Biochemist: The target is an archaeal DUF86 domain-containing protein: MEDIQDYEWANDWNTIVELFNTINRLKELFNCLDVPYLREVEQRILILNLEKYVCSLQNYIIEKYS

The starting minibinder is: MSIEELVKALEGAAELYRATAEVLVENMKEDGVSEEIKEEAISVVKDFFAAVLNEAYKIGDKKLIKKAKKMKKEILKKVRSV

The predicted pose of the binder on its target:
């Protein structure tokens, strides 16, 4: 039983890792572009809020297996 | 934490990612990008939605699955049009 839960934990954790990885890659794409300051502020706010949602998912996964 | 809260968080993340990717698309059109940057943008969108859909399928929430697939399709169309 614990072996099945360890597998599910690893799968859920990997999903969180992939979500953060895709956010980091999105940030790098923005860094490759030369954009107006106001649009840069907008993208920064969007990315911060996106990270907060993924942190919420991360906390849910931690609590699920605790 | 409930399944309802998990669905809400996944949906919120997907919507926000789509909105962020739309800003990226506008920047790419204005700045011009190499095919390498365009391919990476396509890849990162695909990878994000693969992770979201993996969780959505595990939950079995048909509305979330349908919505995530639609968002993925729509944003990829925009990225590819750059």
């Amino acid at each position: 039983m614990e072996d099945i839960q360890d597998y599910e934990w690893a799968n859920d954790w990997n999903t969180i890792v992939e979500l953060f990885n895709t956010i980091n890659r999105l940030k790098e794409l923005f860094n490759c572009l030369d954009v107006p300051y106001l649009r840069e502020v907008e993208q920064r706010i969007l990315i911060l809020n996106l990270e907060k949602y993924v942190c919420s998912l991360q906390n849910y996964i931690i609590e699920k297996y605790s | 934490m409930s399944i309802e809260e998990l669905v809400k968080a996944l949906e919120g993340a997907a919507e926000l990612y789509r909105a962020t990717a739309e800003v990226l698309v506008e920047n790419m059109k204005e700045d011009g990008v190499s095919e390498e940057i365009k391919e990476e943008a396509i890849s990162v969108v695909k990878d994000f939605f693969a992770a979201v859909l993996n969780e959505a399928y595990k939950i079995g929430d048909k509305k979330l699955i349908k919505k995530a697939k639609k968002m993925k399709k729509e944003i990829l169309k925009k990225v590819r049009s750059v």

Structural biologist: All structures and outcomes here are computed predictions, untested by experiment.

Biochemist: Does changing the binder's leucine 6 to isoleucine and tyrosine 17 to glutamine improve binding?

Structural biologist: No, predicted binding declines. Binder Tyr17 lies against target Thr22, Leu26 and Leu50 and hydrogen-bonds to that threonine's backbone, whereas glutamine only grazes the leucines. That loss probably outweighs Ile6 reaching target Leu57.

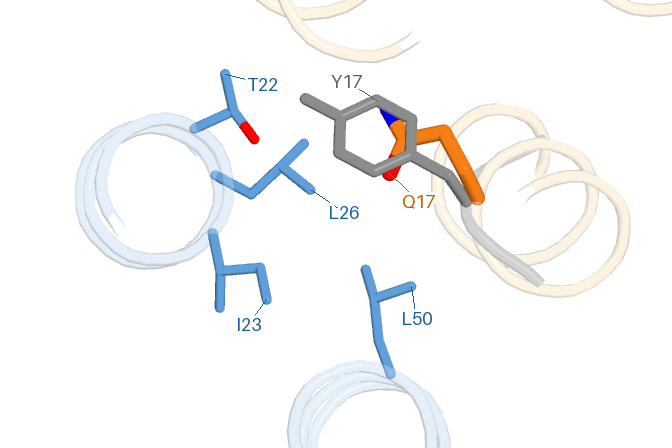
Tyrosine 17 to glutamine, with the old side chain gray, the new one orange, and target Thr22, Leu26 and Leu50 blue. In every panel, a dashed line is a polar contact in that particular model; the discussion ignores those that don't recur across predictions.

Biochemist: How do valine 23 to serine and lysine 58 to arginine alter the interaction?

Structural biologist: The modelled interaction is diminished. Binder Ser23 trades packing against target Phe30 and Arg39 for a hydrogen bond to Gln43. Binder Arg58 keeps the salt bridge to target Asp12 but loses the hydrogen bond to Asn11.

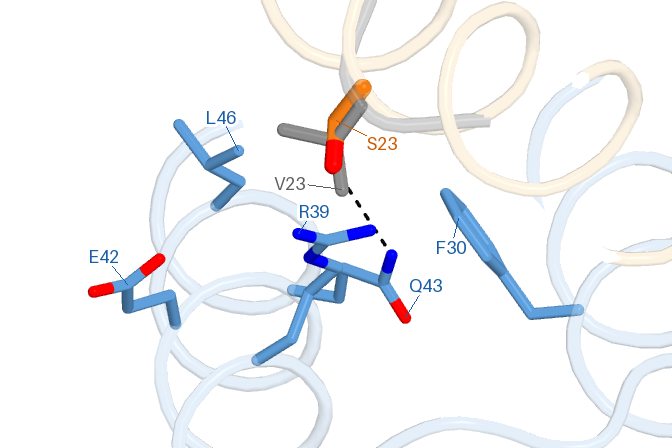
Valine 23 to serine, beside target Phe30, Arg39 and Gln43.

Biochemist: Do isoleucine 3 to arginine, tyrosine 17 to valine and glutamate 55 to methionine compromise recognition?

Structural biologist: Yes, predicted recognition suffers. Of tyrosine's partners, the short valine retains only target Leu50. Methionine touches target Thr15 without glutamate's hydrogen bond, and arginine finds no stable partner.

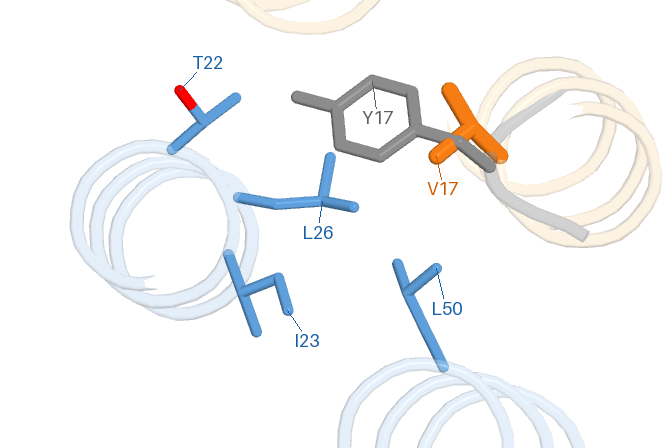
Tyrosine 17 to valine, near target Thr22, Leu26 and Leu50.

Biochemist: True or false: tyrosine 17 to leucine with glutamate 55 to glutamine costs some binding.

Structural biologist: False; computed binding is about the same, so the start remains the working design. Leucine only brushes target Leu26 and Leu50, but glutamine replaces a like-charge encounter with target Asp12 by a hydrogen bond. The effects may cancel.

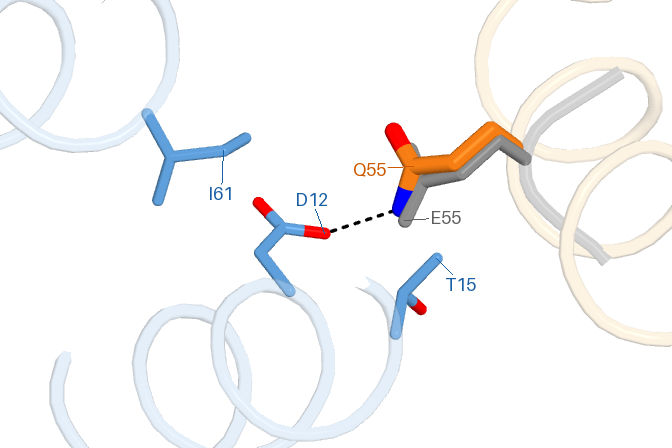
Glutamate 55 to glutamine, beside target Asp12 and Thr15.

Biochemist: Is the mutant with isoleucine 37 to valine, alanine 41 to arginine and phenylalanine 48 to tyrosine a downgrade?

Structural biologist: Yes, a large predicted downgrade. Originally, binder Phe48 rests on target Leu19 and Thr22, while the other two skim target Leu29. The mutant cannot be placed reliably, so contacts cannot explain the drop.

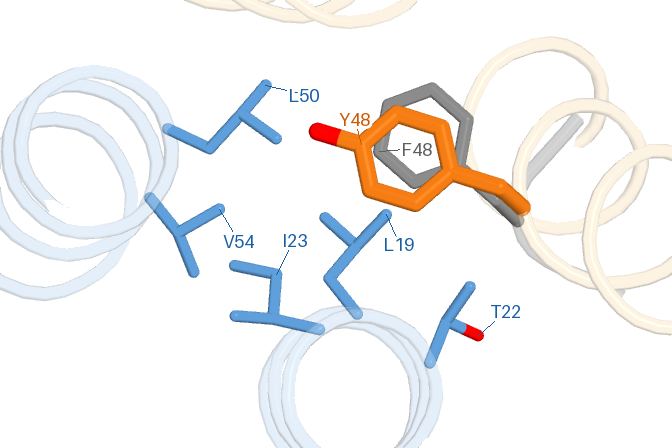
Phenylalanine 48 to tyrosine, with target Leu19, Thr22 and Leu50.

Biochemist: Does binding improve with alanine 51 to isoleucine and glutamate 55 to aspartate?

Structural biologist: No, it is predicted to decline. Isoleucine adds contact with target Glu18, but aspartate, shorter and still negative, loses the hydrogen bond to target Thr15. Neighboring hydrogen bonds from binder Asn54 and Lys58 also disappear.

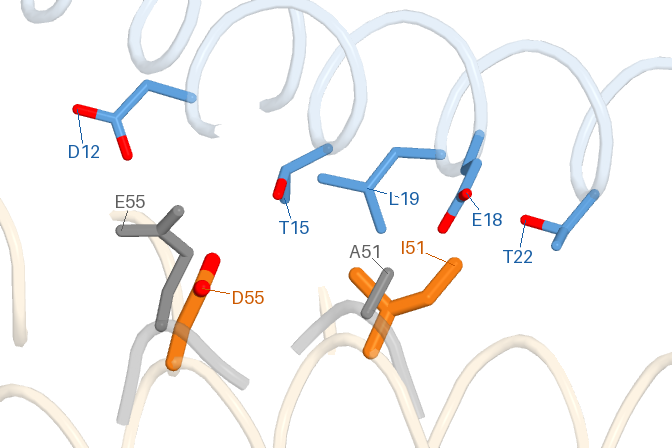
Alanine 51 to isoleucine and glutamate 55 to aspartate, near target Thr15, Glu18 and Leu19.

Biochemist: What do phenylalanine 48 to leucine and asparagine 54 to tryptophan do to the interaction?

Structural biologist: They diminish it in the prediction. The smaller leucine keeps target Thr22 but loses Leu19, and tryptophan gives up asparagine's hydrogen bonds to target Asn11 and Thr15. Either substitution could be responsible.

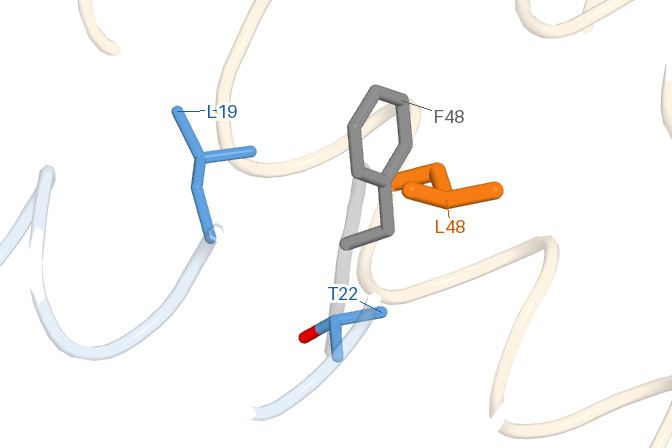
Phenylalanine 48 to leucine, beside target Leu19 and Thr22.

Biochemist: Is recognition compromised by alanine 13 to arginine and leucine 16 to valine?

Structural biologist: Yes, modelled recognition is compromised. Arginine gains packing against target Tyr53, but valine loses target Asn49. Binder Ala9 and Leu10 also leave target Leu57, suggesting that the first helix sits differently.

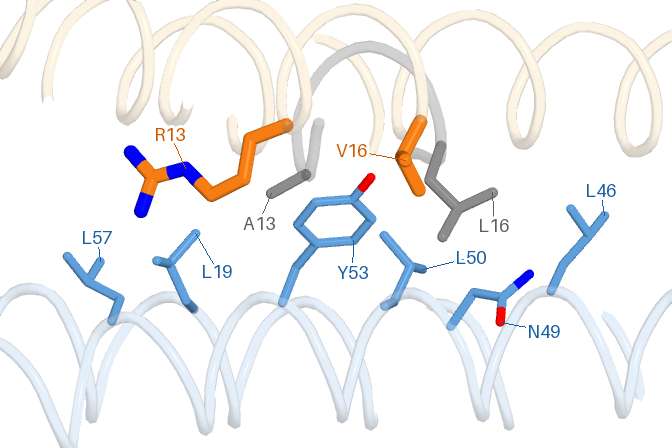
Alanine 13 to arginine and leucine 16 to valine, near target Asn49, Leu50 and Tyr53.

Biochemist: True or false: alanine 13 to threonine with glutamate 55 to glutamine sacrifices binding.

Structural biologist: False; it gains predicted binding and becomes the working design. Threonine settles against target Tyr53, which alanine hardly reaches. Glutamine keeps the hydrogen bond to target Thr15 and adds one to Asp12, plausibly relieving repulsion between acids, though neither substitution is tested alone.

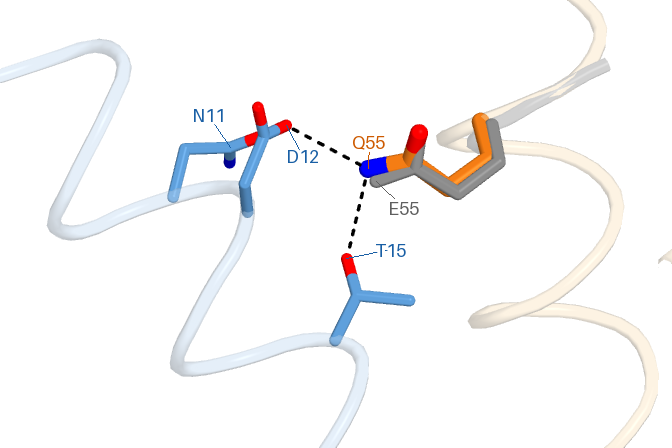
Glutamate 55 to glutamine, with target Asn11, Asp12 and Thr15.

Biochemist: Should methionine 1 to arginine, leucine 10 to valine and phenylalanine 48 to glutamine count as a downgrade?

Structural biologist: Yes, a severe one, as modelled. Arginine gains a salt bridge to target Glu63, but valine scarcely reaches target Leu57 and glutamine loses target Leu19. An ion pair at the terminus apparently cannot replace that hydrophobic packing.

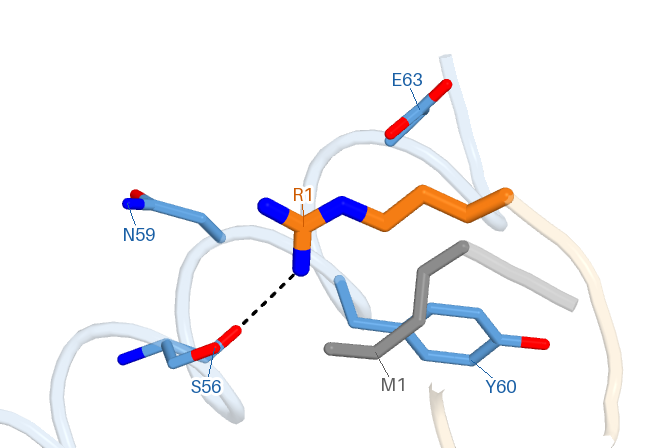
Methionine 1 to arginine, near target Tyr60 and Glu63.

Biochemist: Do tyrosine 17 to asparagine and threonine 20 to tryptophan improve on the working design?

Structural biologist: No, expected binding falls sharply. The small, polar asparagine holds none of tyrosine's contacts. Binder positions 20 and 23 both lose target Phe30, perhaps because tryptophan's bulk disturbs the fit.

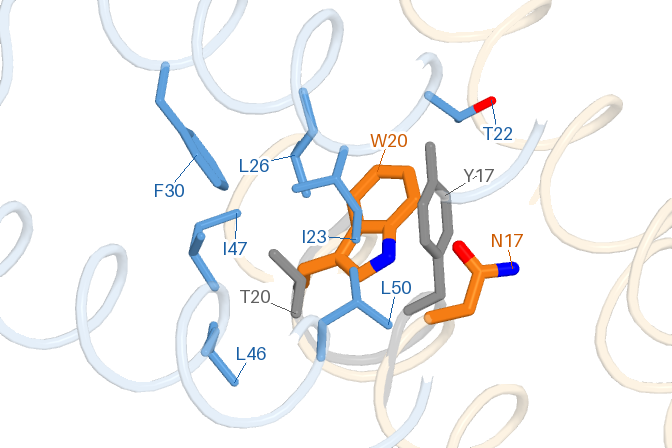
Tyrosine 17 to asparagine and threonine 20 to tryptophan, among target Leu26, Phe30 and Leu46.

Biochemist: How does the interaction respond to leucine 10 to valine, tyrosine 17 to glutamate and glutamate 40 to phenylalanine?

Structural biologist: It is greatly diminished in the prediction, with no trustworthy pose to inspect. I can only infer that charge at binder position 17 suits target Leu26 and Leu50 poorly. Phenylalanine also cannot reproduce Glu40's salt bridge to target Arg25.

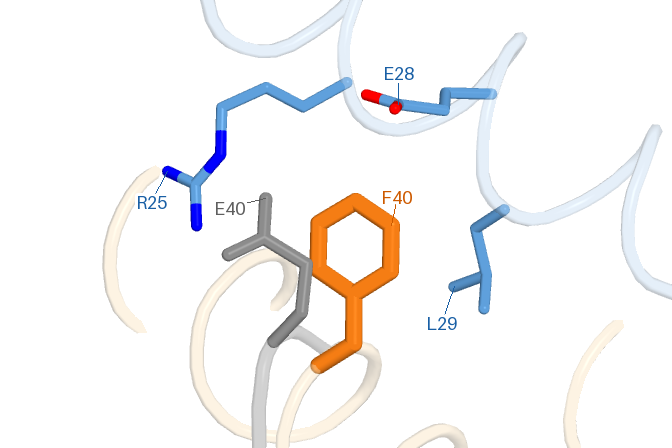
Glutamate 40 to phenylalanine, with target Arg25, Glu28 and Leu29.

Biochemist: Do glutamine 55 to lysine and lysine 58 to tyrosine impair recognition?

Structural biologist: No, predicted recognition is essentially unaffected, and the working design stays. Binder Lys55 takes over the salt bridge to target Asp12, while tyrosine lies against target Tyr7, Glu8 and Asn11. The positive charge seems able to serve from either position.

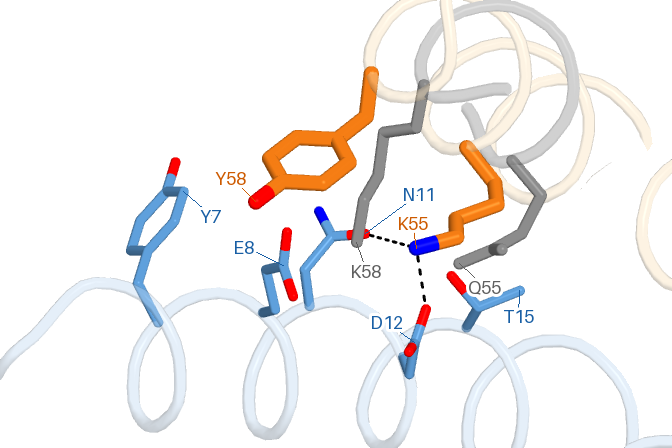
Glutamine 55 to lysine and lysine 58 to tyrosine, near target Tyr7, Asn11 and Asp12.

Biochemist: True or false: alanine 9 to isoleucine with tyrosine 17 to phenylalanine loses binding.

Structural biologist: False; computed binding rises, and both are carried forward. The larger isoleucine contacts target Ser56 as well as Leu57. Phenylalanine gives up target Thr22 but keeps Leu26 and Leu50, suggesting that tyrosine's hydroxyl is dispensable here.

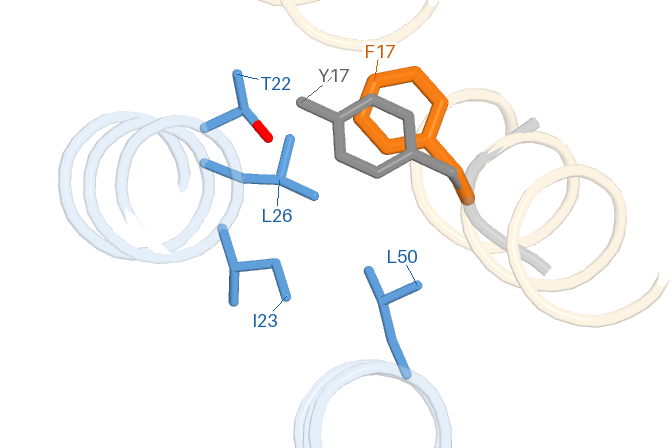
Tyrosine 17 to phenylalanine, beside target Thr22, Leu26 and Leu50.

Biochemist: Is the mutant with methionine 1 to proline, leucine 16 to alanine and aspartate 31 to valine a downgrade?

Structural biologist: No, a predicted upgrade, and all three join the working design. Proline keeps target Tyr60 and adds Glu63 and Lys64, while binder Ser2, Glu5 and Ile9 also engage that tyrosine. Alanine loses target Asn49, and valine keeps target Leu33 without aspartate's hydrogen bond to the Asp34 backbone. The gains around the binder's N-terminus may outweigh these losses.

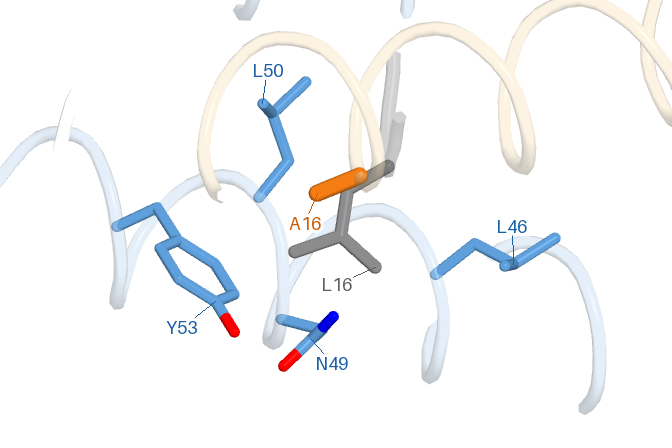
Leucine 16 to alanine, near target Asn49, Leu50 and Tyr53.

Biochemist: Is binding improved by isoleucine 9 to lysine and alanine 51 to leucine?

Structural biologist: No, modelled binding is on a par, so neither is kept. Lysine hydrogen-bonds to target Ser56 and leucine adds target Glu18. Binder Phe48 loses target Thr22, however, and hydrogen bonds from binder Asn54 and Gln55 drop out, possibly offsetting the gains.

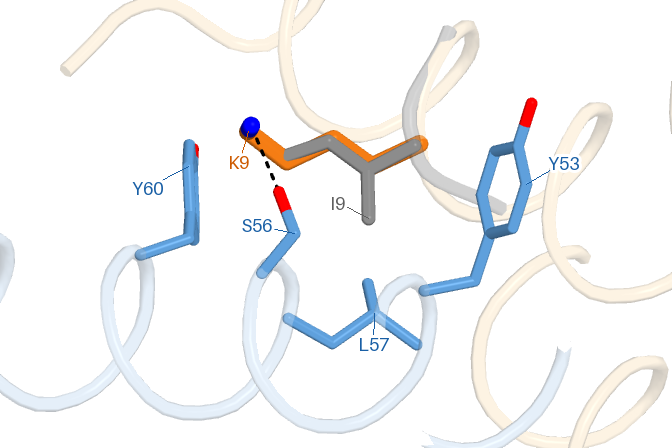
Isoleucine 9 to lysine, beside target Ser56, Leu57 and Tyr60.

Biochemist: How do phenylalanine 17 to tyrosine and phenylalanine 48 to tyrosine affect the interaction?

Structural biologist: The predicted interaction is diminished. Both rings keep their partners, and binder Tyr48 adds target Leu50, so their contacts offer little explanation. Burying hydroxyls among nonpolar side chains may carry a cost.

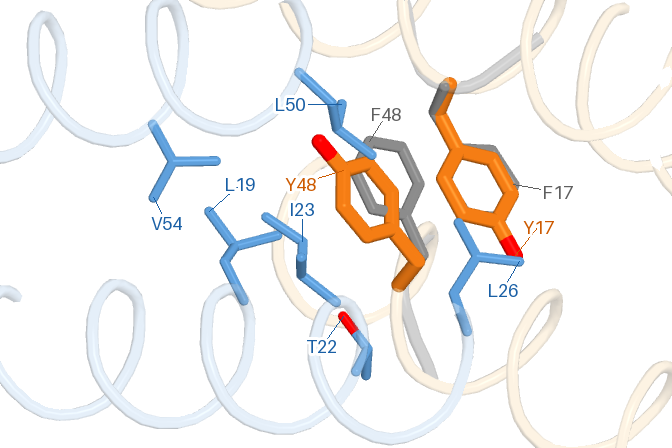
Phenylalanines 17 and 48 to tyrosine, among target Leu19, Thr22, Leu26 and Leu50.

Biochemist: Do leucine 6 to tryptophan, alanine 16 to leucine and methionine 28 to phenylalanine compromise recognition?

Structural biologist: Yes, computed recognition worsens. Tryptophan adds target Leu57 and Ile61, leucine regains target Asn49, and phenylalanine keeps target Leu33. Yet binder Pro1 loses target Lys64, and binder Ser2 and Glu5 lose target Tyr60, so the added bulk may displace the N-terminus.

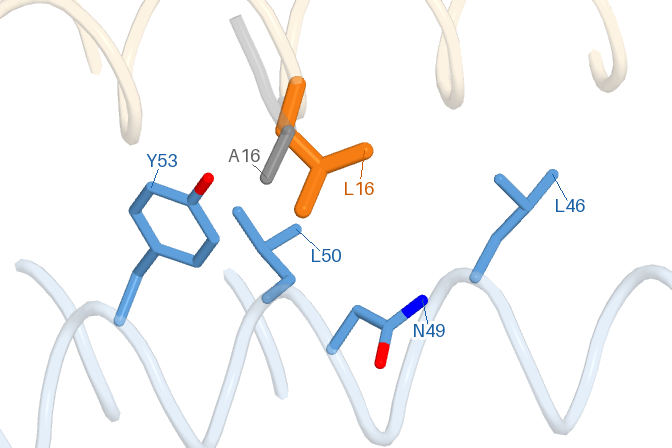
Alanine 16 to leucine, near target Asn49, Leu50 and Tyr53.

Biochemist: Which design comes out best overall?

Structural biologist: The working design carrying Pro1, Ile9, Thr13, Ala16, Phe17, Val31 and Gln55. It has a confidently modelled interface and is predicted to be far better than the start: PSIEELVKILEGTAEAFRATAEVLVENMKEVGVSEEIKEEAISVVKDFFAAVLNQAYKIGDKKLIKKAKKMKKEILKKVRSV

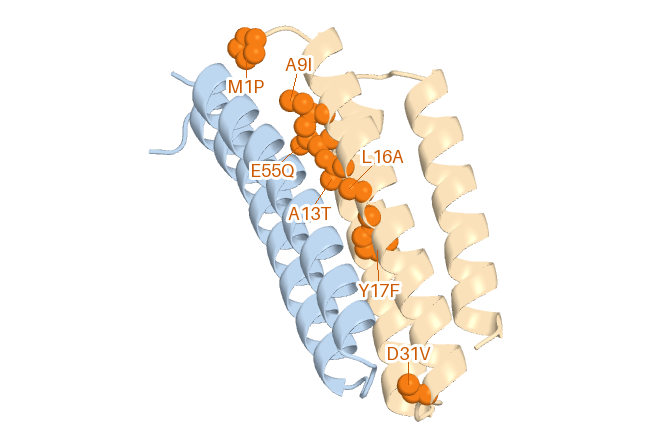
The whole final complex, with the target pale blue, the binder pale orange, and side chains that differ from the start as orange spheres.

Biochemist: So what does this target want from a binder?

Structural biologist: The predictions favor a hydrophobic center with polar edges, although grouped substitutions leave individual contributions uncertain. At the center, they favor phenylalanine at binder position 17, against target Leu26 and Leu50, and at 48, against target Leu19 and Thr22. Binder Thr20, Val23 and Leu24 cover the patch around target Phe30 and Leu46 with modest side chains.

Along the first helix, compact residues at binder positions 13 and 16 suit target Tyr53, while nonpolar Pro1, Leu6, Ile9 and Leu10 cover target Leu57 and Tyr60. At the edges, binder Glu40 and Asp47 pair with target Arg25, and binder Glu30 with target Arg39. Hydrogen-bond donors at binder positions 54, 55 and 58, including one positive charge, suit target Asn11, Asp12 and Thr15.

The predictions argue against small or polar replacements at binder position 17, replacing Phe48, shortening Leu10, tryptophan at 6 or 20, and an acid at 55 facing target Asp12.